Student: What surface of the target does this antibody Fv cover? The target is a DUF1902 domain-containing protein from Sphingomonadaceae.

Target sequence: MAAFRICFFNEIPDSTGHDHHCCQRSIEILEAADVEEAIALAIREFEELEKIARWDLHAHTYECAPLDMDI

Starting Fv: VH: QVQLKQSGAELVRPGASVKLSCKASGYRFVINNMNWLKKRPGQGLEWIARIFILNGNVYYNENFKDKATLTAEKSSSNVYMQLSSLTSEDSAVYFCARERLRGEGGSTMYLDVWGTGTTVTVSS VL: DIVMTQSQKFMSTSGGDRVSITCKTSQNVDNFLAWFQQKPGQSPKLLIYSASRRYTGVSDRFTGSGSGTEFIFTISYAQSEDLADYFCHQYVENPETFGAGTKLELK

Backbone model:
């Protein structure tokens, strides 16, 4: 089992029309067998927290990284 | 070769229960959702429920939460739907359909693979 | 629940013509709308998702357009293999809902 952080991003235009890659929400999955399971769990949690049926209603993309577990 | 193989036709009596099965193959079962849908002649499809296989959590259409119960068996890649207290209104073709949480381009791919359908006939 | 309305129950084609099927929704569904084809005795097939994107392997004769509450599905050159039931589907919120369908028939 491994830990992961999944960030859900939106592309937000500024006043000049340039898009910014903005984190909508960050979710930590503390126990998953691999990255694919961590992403699936995070998507489900994102949907619960955002109160939506589909994650891509509130986010354009996501990025997954291993969670560095400090003491 | 993604496939959803559904159990055979059922002829059942009013008041009984029936358990339908949907066996998945050709993809990673546990990281996806499975949906069940009802089709009666002359009517649109009705969405019954969705199960997230990895943790077994189910979201039911309110109209079906006293009728249907979804379960999954990860080891055999099976999803089951039990229909209880059957009436003639439950006579229909029932489909399972896969929903990928992430498809090509990162988007959710909705109901992209369907099972063959199971006909349930409730008779006196 | 979001009501999906396909006002055309039947559409006729003499072959080779352009066929358009409409779907109206009772609430804004953004682009979370799909189109399915179902032939007699078969399972539904996904044709269009995200309002306008073709699913893998779907002919470019099938197109989808619209957003929000009004959507159009178009077959640019209808053929005999296109005789089927066509229905829209919203997946923006639970419960997911479907149009009643439009049956494409040969004239």

Tutor: A mostly helical one. Numbering sequentially along each chain, the target presents acidic Asp34, Glu36 and Glu37, then nonpolar Ile39, Ala40, Leu41 and Ile43, followed by Arg44. A further patch runs from Arg54 through Trp55 and Asp56 to Leu57, and a strand supplies Tyr62. All structures and binding effects here are computed, not measured, and may be mistaken.

Student: What happens with heavy-chain S107K and light-chain F32Y?

Tutor: The pair is expected to help, and both are kept. In CDR-H3, serine only grazed the target, whereas lysine forms a salt bridge with target Asp56 and a hydrogen bond to the target's His60 backbone. In CDR-L1, tyrosine preserves phenylalanine's packing on target Asp56 and Leu57 and adds hydrogen bonds to Asp56. Some contacts elsewhere disappear, and either mutation could account for the gain.

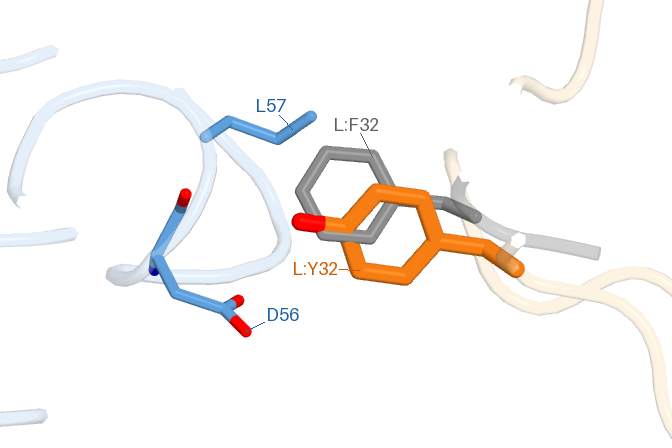
Light-chain F32Y beside target Asp56 and Leu57, with the old side chain gray, the new one orange and target residues blue. In every panel, a dashed line is a polar contact in that particular model; a bond that most other predictions lack is treated as absent in the text.

Student: And heavy-chain F52L with Y110R?

Tutor: That mutant scores far below the best design so far and has no reliable docked structure. Phe52, in CDR-H2, lay against target Ala40, Leu41 and Arg44, while Tyr110, in CDR-H3, packed against and hydrogen-bonded to target Arg54. Leucine may cover the helix less well, and arginine could repel Arg54.

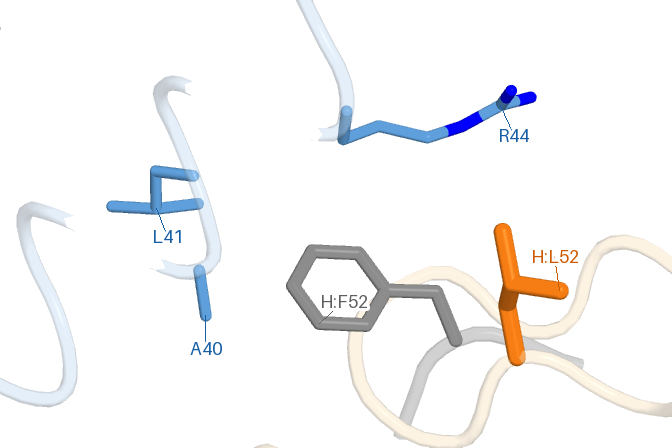
Heavy-chain F52L with target Ala40, Leu41 and Arg44.

Student: How about heavy-chain T108A with light-chain Y32W?

Tutor: Predicted affinity is lower. Threonine in CDR-H3 hardly reached target Trp55; the alanine's backbone bonds to target Asp56. Tryptophan packs on target Arg54, Asp56 and Leu57 but loses tyrosine's hydrogen bonds, and light-chain Tyr91 and Glu96 let go of Arg54. Those polar losses may outweigh the heavy chain's added contacts.

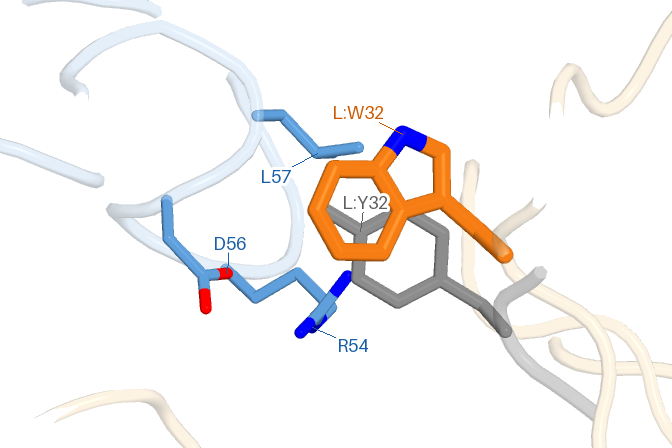
Light-chain Y32W with target Arg54, Asp56 and Leu57.

Student: What does heavy-chain I31R do in CDR-H1?

Tutor: It is predicted to diminish binding sharply. Isoleucine rested against target Glu36 and Glu37, and with arginine no dependable pose emerges. A positive charge looks attractive beside two glutamates, but this spot probably needs a compact side chain that fits against the helix.

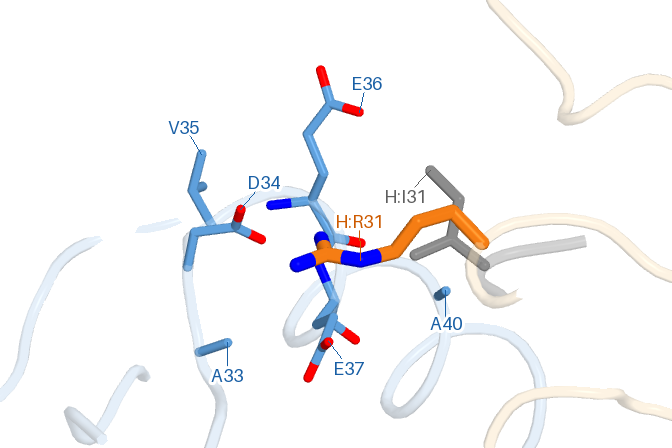
Heavy-chain I31R laid onto the earlier design's pose, near target Glu36, Glu37 and Ala40.

Student: And heavy-chain R102Y in CDR-H3?

Tutor: It scores above the best design so far and is carried forward. Tyrosine retains arginine's packing on target Ile39 but drops its hydrogen bond to target Tyr62. Heavy-chain Ile31 regains target Ala40 and heavy-chain Glu99 pairs with target Arg54 again, while heavy-chain Tyr110 loses Arg54. An aromatic ring plausibly suits this nonpolar spot, though the contacts alone don't settle it.

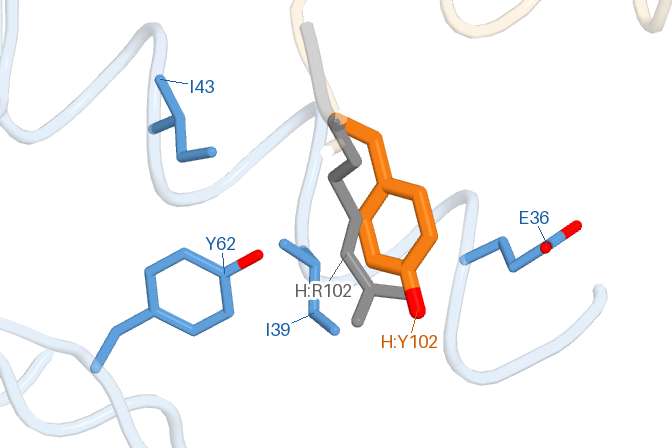
Heavy-chain R102Y with target Glu36, Ile39, Ile43 and Tyr62.

Student: What about light-chain Y91F and E93G, both in CDR-L3?

Tutor: Together they are expected to hurt badly. Position 91 trades a backbone hydrogen bond to target Arg54 for packing, position 93 loses its slight contact with target Ala53, and light-chain Val92 between them comes off target Leu57. Glycine's flexibility may unsettle the loop.

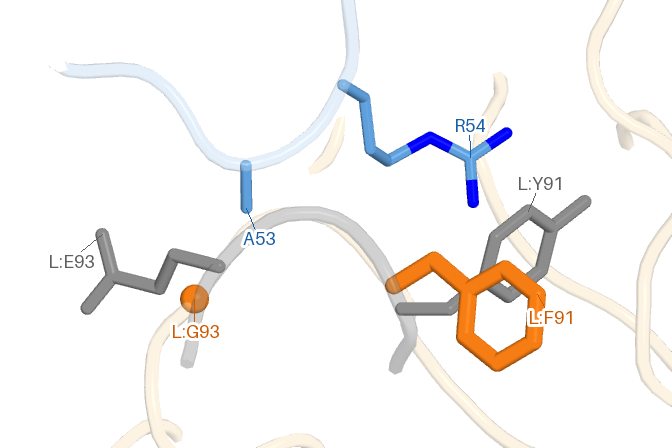
Light-chain Y91F and E93G with target Ala53 and Arg54.

Student: Suppose heavy-chain F52L is combined with Y102K.

Tutor: Predicted affinity is much lower, and the binder cannot be placed with confidence. Two rings go at once, one from target Ala40, Leu41 and Arg44, the other from target Ile39. Both mutants containing F52L fare very poorly, which casts suspicion on it without isolating it.

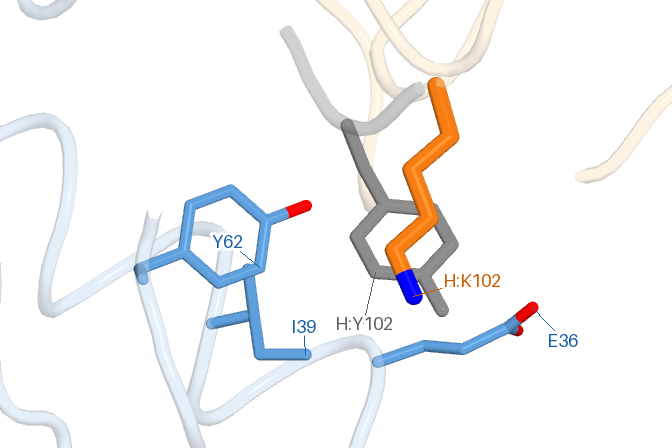
Heavy-chain Y102K laid onto the earlier design's pose, near target Glu36, Ile39 and Tyr62.

Student: And heavy-chain R50K with light-chain V92M?

Tutor: Predicted affinity is about the same, so neither is adopted. Lysine in CDR-H2 leaves a positive charge near target Arg54, as arginine did, and methionine takes over valine's packing on target Leu57. Each preserves the existing chemistry.

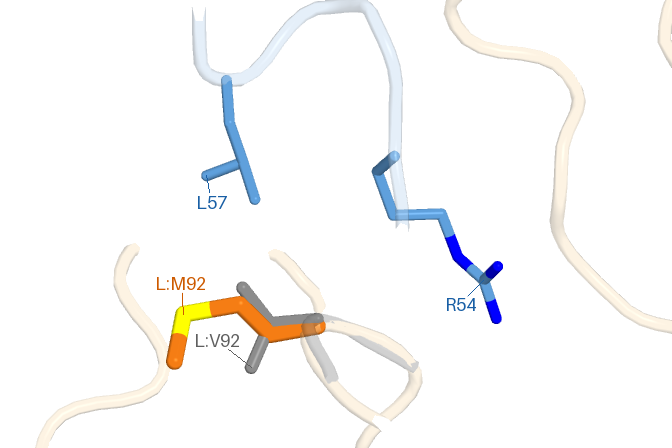
Light-chain V92M with target Arg54 and Leu57.

Student: How does heavy-chain R28N fare?

Tutor: It is predicted to diminish binding. This CDR-H1 arginine formed salt bridges with target Asp34, Glu36 and Glu37; asparagine manages only a hydrogen bond to Glu36. A long, positive side chain appears to serve that acidic cluster better than a short, neutral one.

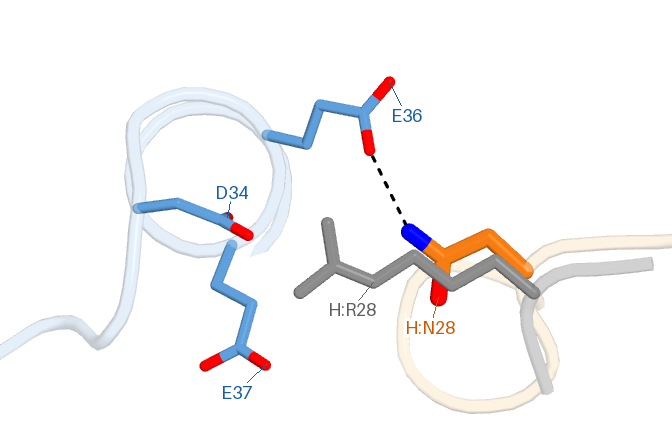
Heavy-chain R28N with target Asp34, Glu36 and Glu37.

Student: What of heavy-chain L54I with Y102D?

Tutor: This mutant scores below the best design so far. Isoleucine in CDR-H2 keeps leucine's contacts with target Glu37 and Leu41 and adds Ala40. Aspartate, however, gives up target Ile39 and puts a negative charge near target Glu36, making it the likelier cause. Heavy-chain Phe52 and Leu101 also lose some packing.

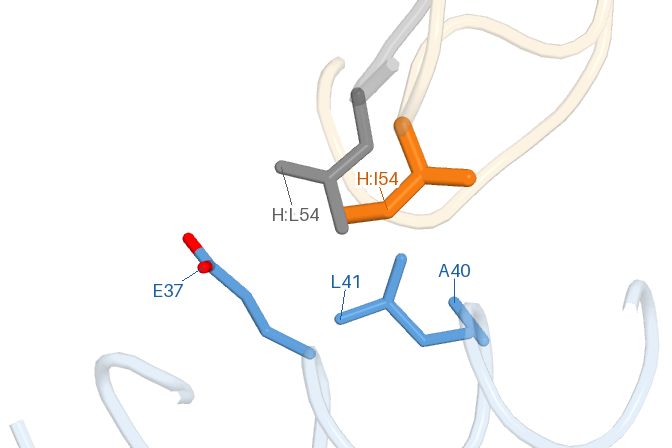
Heavy-chain L54I with target Glu37, Ala40 and Leu41.

Student: And heavy-chain R28N with Y102G?

Tutor: That is expected to hurt a great deal. Asparagine again replaces the salt bridges with a bond to target Glu36, and glycine has no side chain to lay on target Ile39. The drop exceeds that of R28N alone, suggesting that Tyr102 contributes through its packing or by steadying the loop.

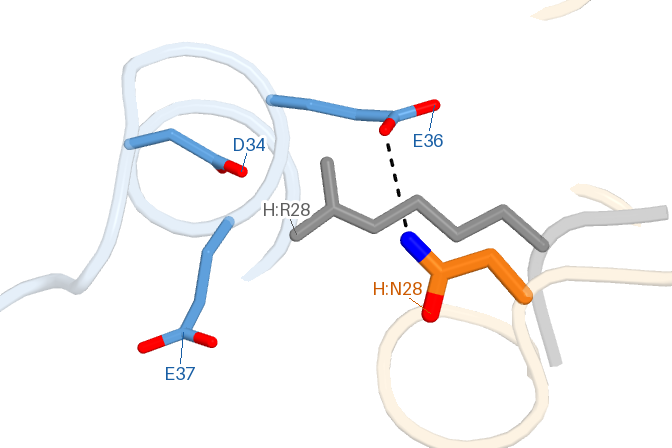
Heavy-chain R28N near target Asp34, Glu36 and Glu37.

Student: What comes of heavy-chain R50E with M109L?

Tutor: It scores about level with the best design so far, and neither mutation stays. Glutamate removes the like-charge encounter with target Arg54 and forms a salt bridge with target Arg44. Meanwhile leucine in CDR-H3 loses methionine's packing on target Arg54 and Trp55. A gain and a loss may cancel, or both may matter little.

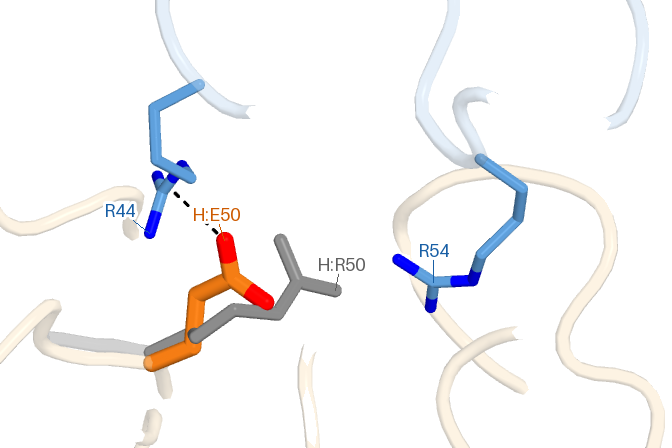
Heavy-chain R50E with target Arg44 and Arg54.

Student: And heavy-chain M109I with light-chain Y32D?

Tutor: Predicted affinity is far lower, with no trustworthy model of the complex. Methionine lay on target Arg54 and Trp55, while tyrosine covered target Arg54, Asp56 and Leu57 and hydrogen-bonded to Asp56. Aspartate removes the ring and could repel Asp56, though the branched isoleucine may share the blame.

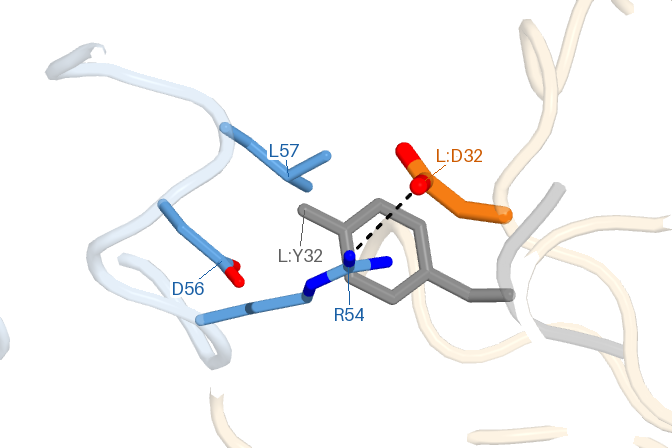
Light-chain Y32D with target Arg54, Asp56 and Leu57.

Student: What about heavy-chain K107A with light-chain Y91F?

Tutor: The pair is predicted to boost binding, and both are retained. Lysine by now only brushed target Asp56, and alanine makes no lasting contact. Phenylalanine keeps the backbone hydrogen bond to target Arg54 and adds packing on target Ala53. Heavy-chain Arg50 is no longer close to Arg54, though heavy-chain Glu99 loses its salt bridge there and light-chain Tyr32 loses a bond to Asp56. The credit can't be divided, but Y91F can evidently be accommodated, which points toward E93G in the earlier pairing.

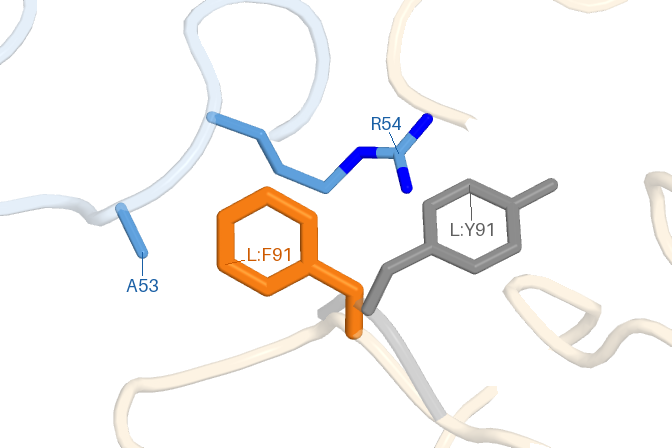
Light-chain Y91F with target Ala53 and Arg54.

Student: How do heavy-chain I53P and M109Y do?

Tutor: They are expected to make little difference and aren't kept. Position 53, in CDR-H2, stays off the target with either residue. Tyrosine matches methionine's packing on target Arg54 and Trp55, and adds hydrogen bonds to target Glu47 and the Trp55 backbone. The contacts don't explain why this brings no gain.

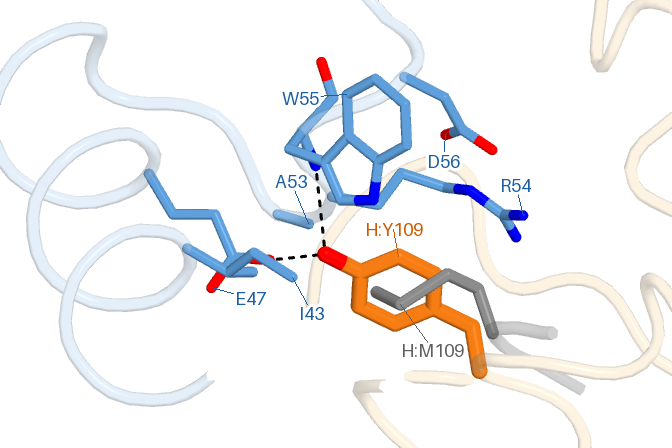
Heavy-chain M109Y with target Glu47, Arg54 and Trp55.

Student: And heavy-chain I31V with L101P?

Tutor: Predicted affinity is lower. The shorter valine still touches target Glu36 and Glu37 but misses Ala40. Leu101, in CDR-H3, packed on target Ala40, Ile43 and Arg44 and made a backbone hydrogen bond to target Trp55. Proline, which lacks a backbone NH and constrains the loop, keeps none of this and is probably the greater loss.

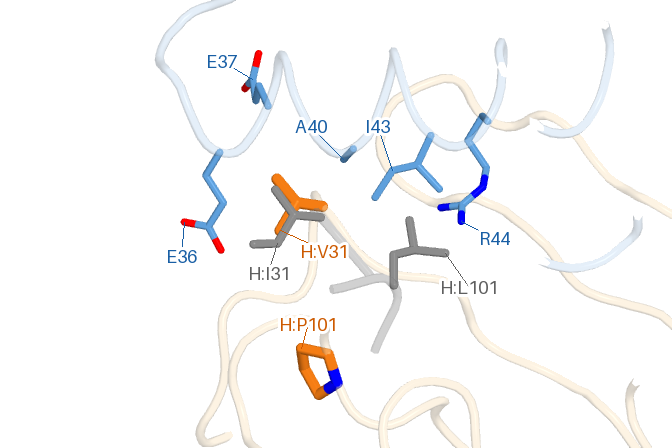
Heavy-chain I31V and L101P with target Glu36, Glu37, Ala40, Ile43 and Arg44.

Student: What if heavy-chain L54M and L101M go in together?

Tutor: They are expected to hurt. Met54 keeps leucine's contacts with target Glu37 and Leu41. Met101 holds on to target Ile43, Arg44 and Trp55 but loses Ala40, and light-chain Val92 slips off target Leu57. Flexible methionine may fit the helix less snugly than branched leucine.

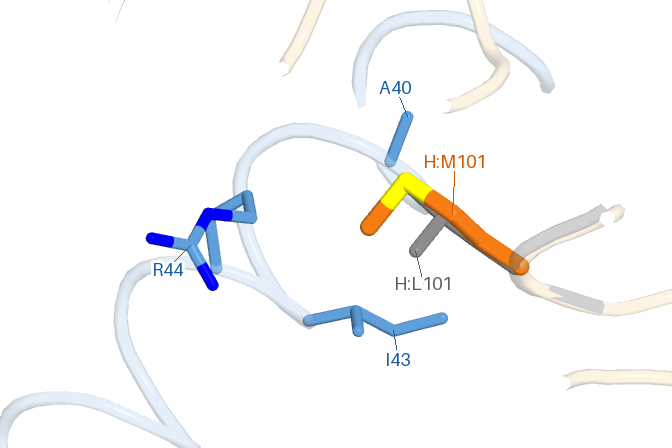
Heavy-chain L101M with target Ala40, Ile43 and Arg44.

Student: And heavy-chain I31L with F52M?

Tutor: This mutant scores far below the best design so far, and its placement is uncertain. Isoleucine lay on target Glu36, Glu37 and Ala40, and phenylalanine on target Ala40, Leu41 and Arg44. Both replacements are still hydrophobic, so shape seems to matter at one or both positions.

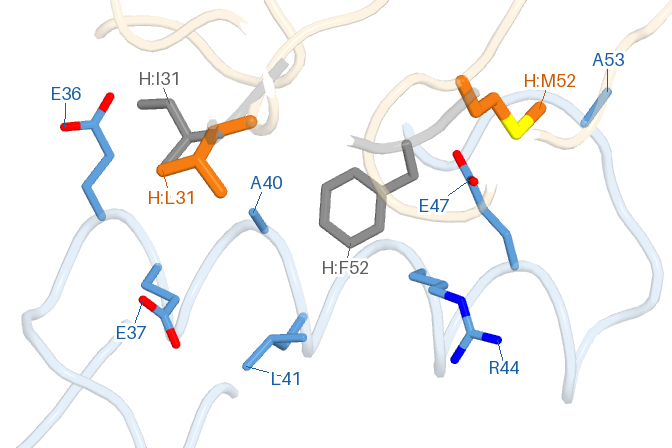
Heavy-chain I31L and F52M with target residues including Glu36, Glu37, Ala40, Leu41 and Arg44.

Student: Which design comes out best overall?

Tutor: The one with heavy-chain R102Y and S107A, reached by way of lysine, plus light-chain F32Y and Y91F. Its predicted affinity is far higher than the starting design's, and its interface is modelled with confidence.

Final sequence: VH: QVQLKQSGAELVRPGASVKLSCKASGYRFVINNMNWLKKRPGQGLEWIARIFILNGNVYYNENFKDKATLTAEKSSSNVYMQLSSLTSEDSAVYFCARERLYGEGGATMYLDVWGTGTTVTVSS VL: DIVMTQSQKFMSTSGGDRVSITCKTSQNVDNYLAWFQQKPGQSPKLLIYSASRRYTGVSDRFTGSGSGTEFIFTISYAQSEDLADYFCHQFVENPETFGAGTKLELK

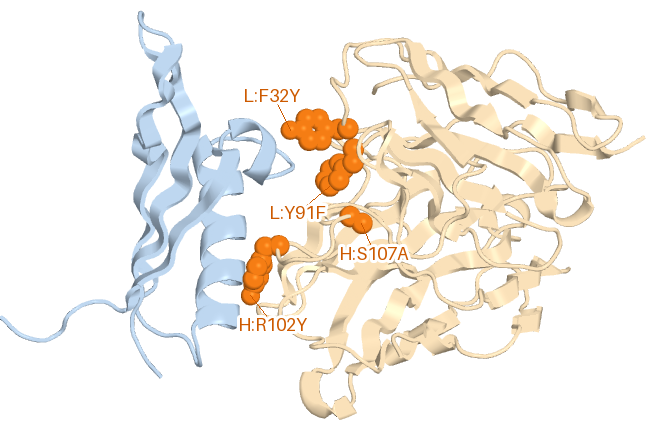
The whole final complex, with the target pale blue, the binder pale orange and side chains that differ from the start as orange spheres.

Student: So what does this target want from a binder?

Tutor: The predictions favor closely fitted hydrophobic side chains around target Ala40: heavy-chain Ile31, Phe52, Leu54 and Leu101. They also favor tyrosine at heavy-chain 102, which in the final model packs on target Glu36, Ile39, Ala40, Ile43 and Tyr62. The target's acidic cluster is best met by a long positive residue, heavy-chain Arg28. Over target Ala53 to Leu57, the favored arrangement has aromatic light-chain Tyr32 and Phe91, each with a hydrogen bond involving backbone, supported by nonpolar light-chain Val92 and heavy-chain Met109. Heavy-chain 50 and 109 appear to allow some variety.

The predictions argue against arginine at heavy-chain 31 and against losing the charge at heavy-chain 28. On the weaker evidence of paired mutations, they also disfavor removing the ring at heavy-chain 52, placing aspartate near target Glu36 or Asp56, and putting proline at heavy-chain 101 or glycine at heavy-chain 102 or light-chain 93.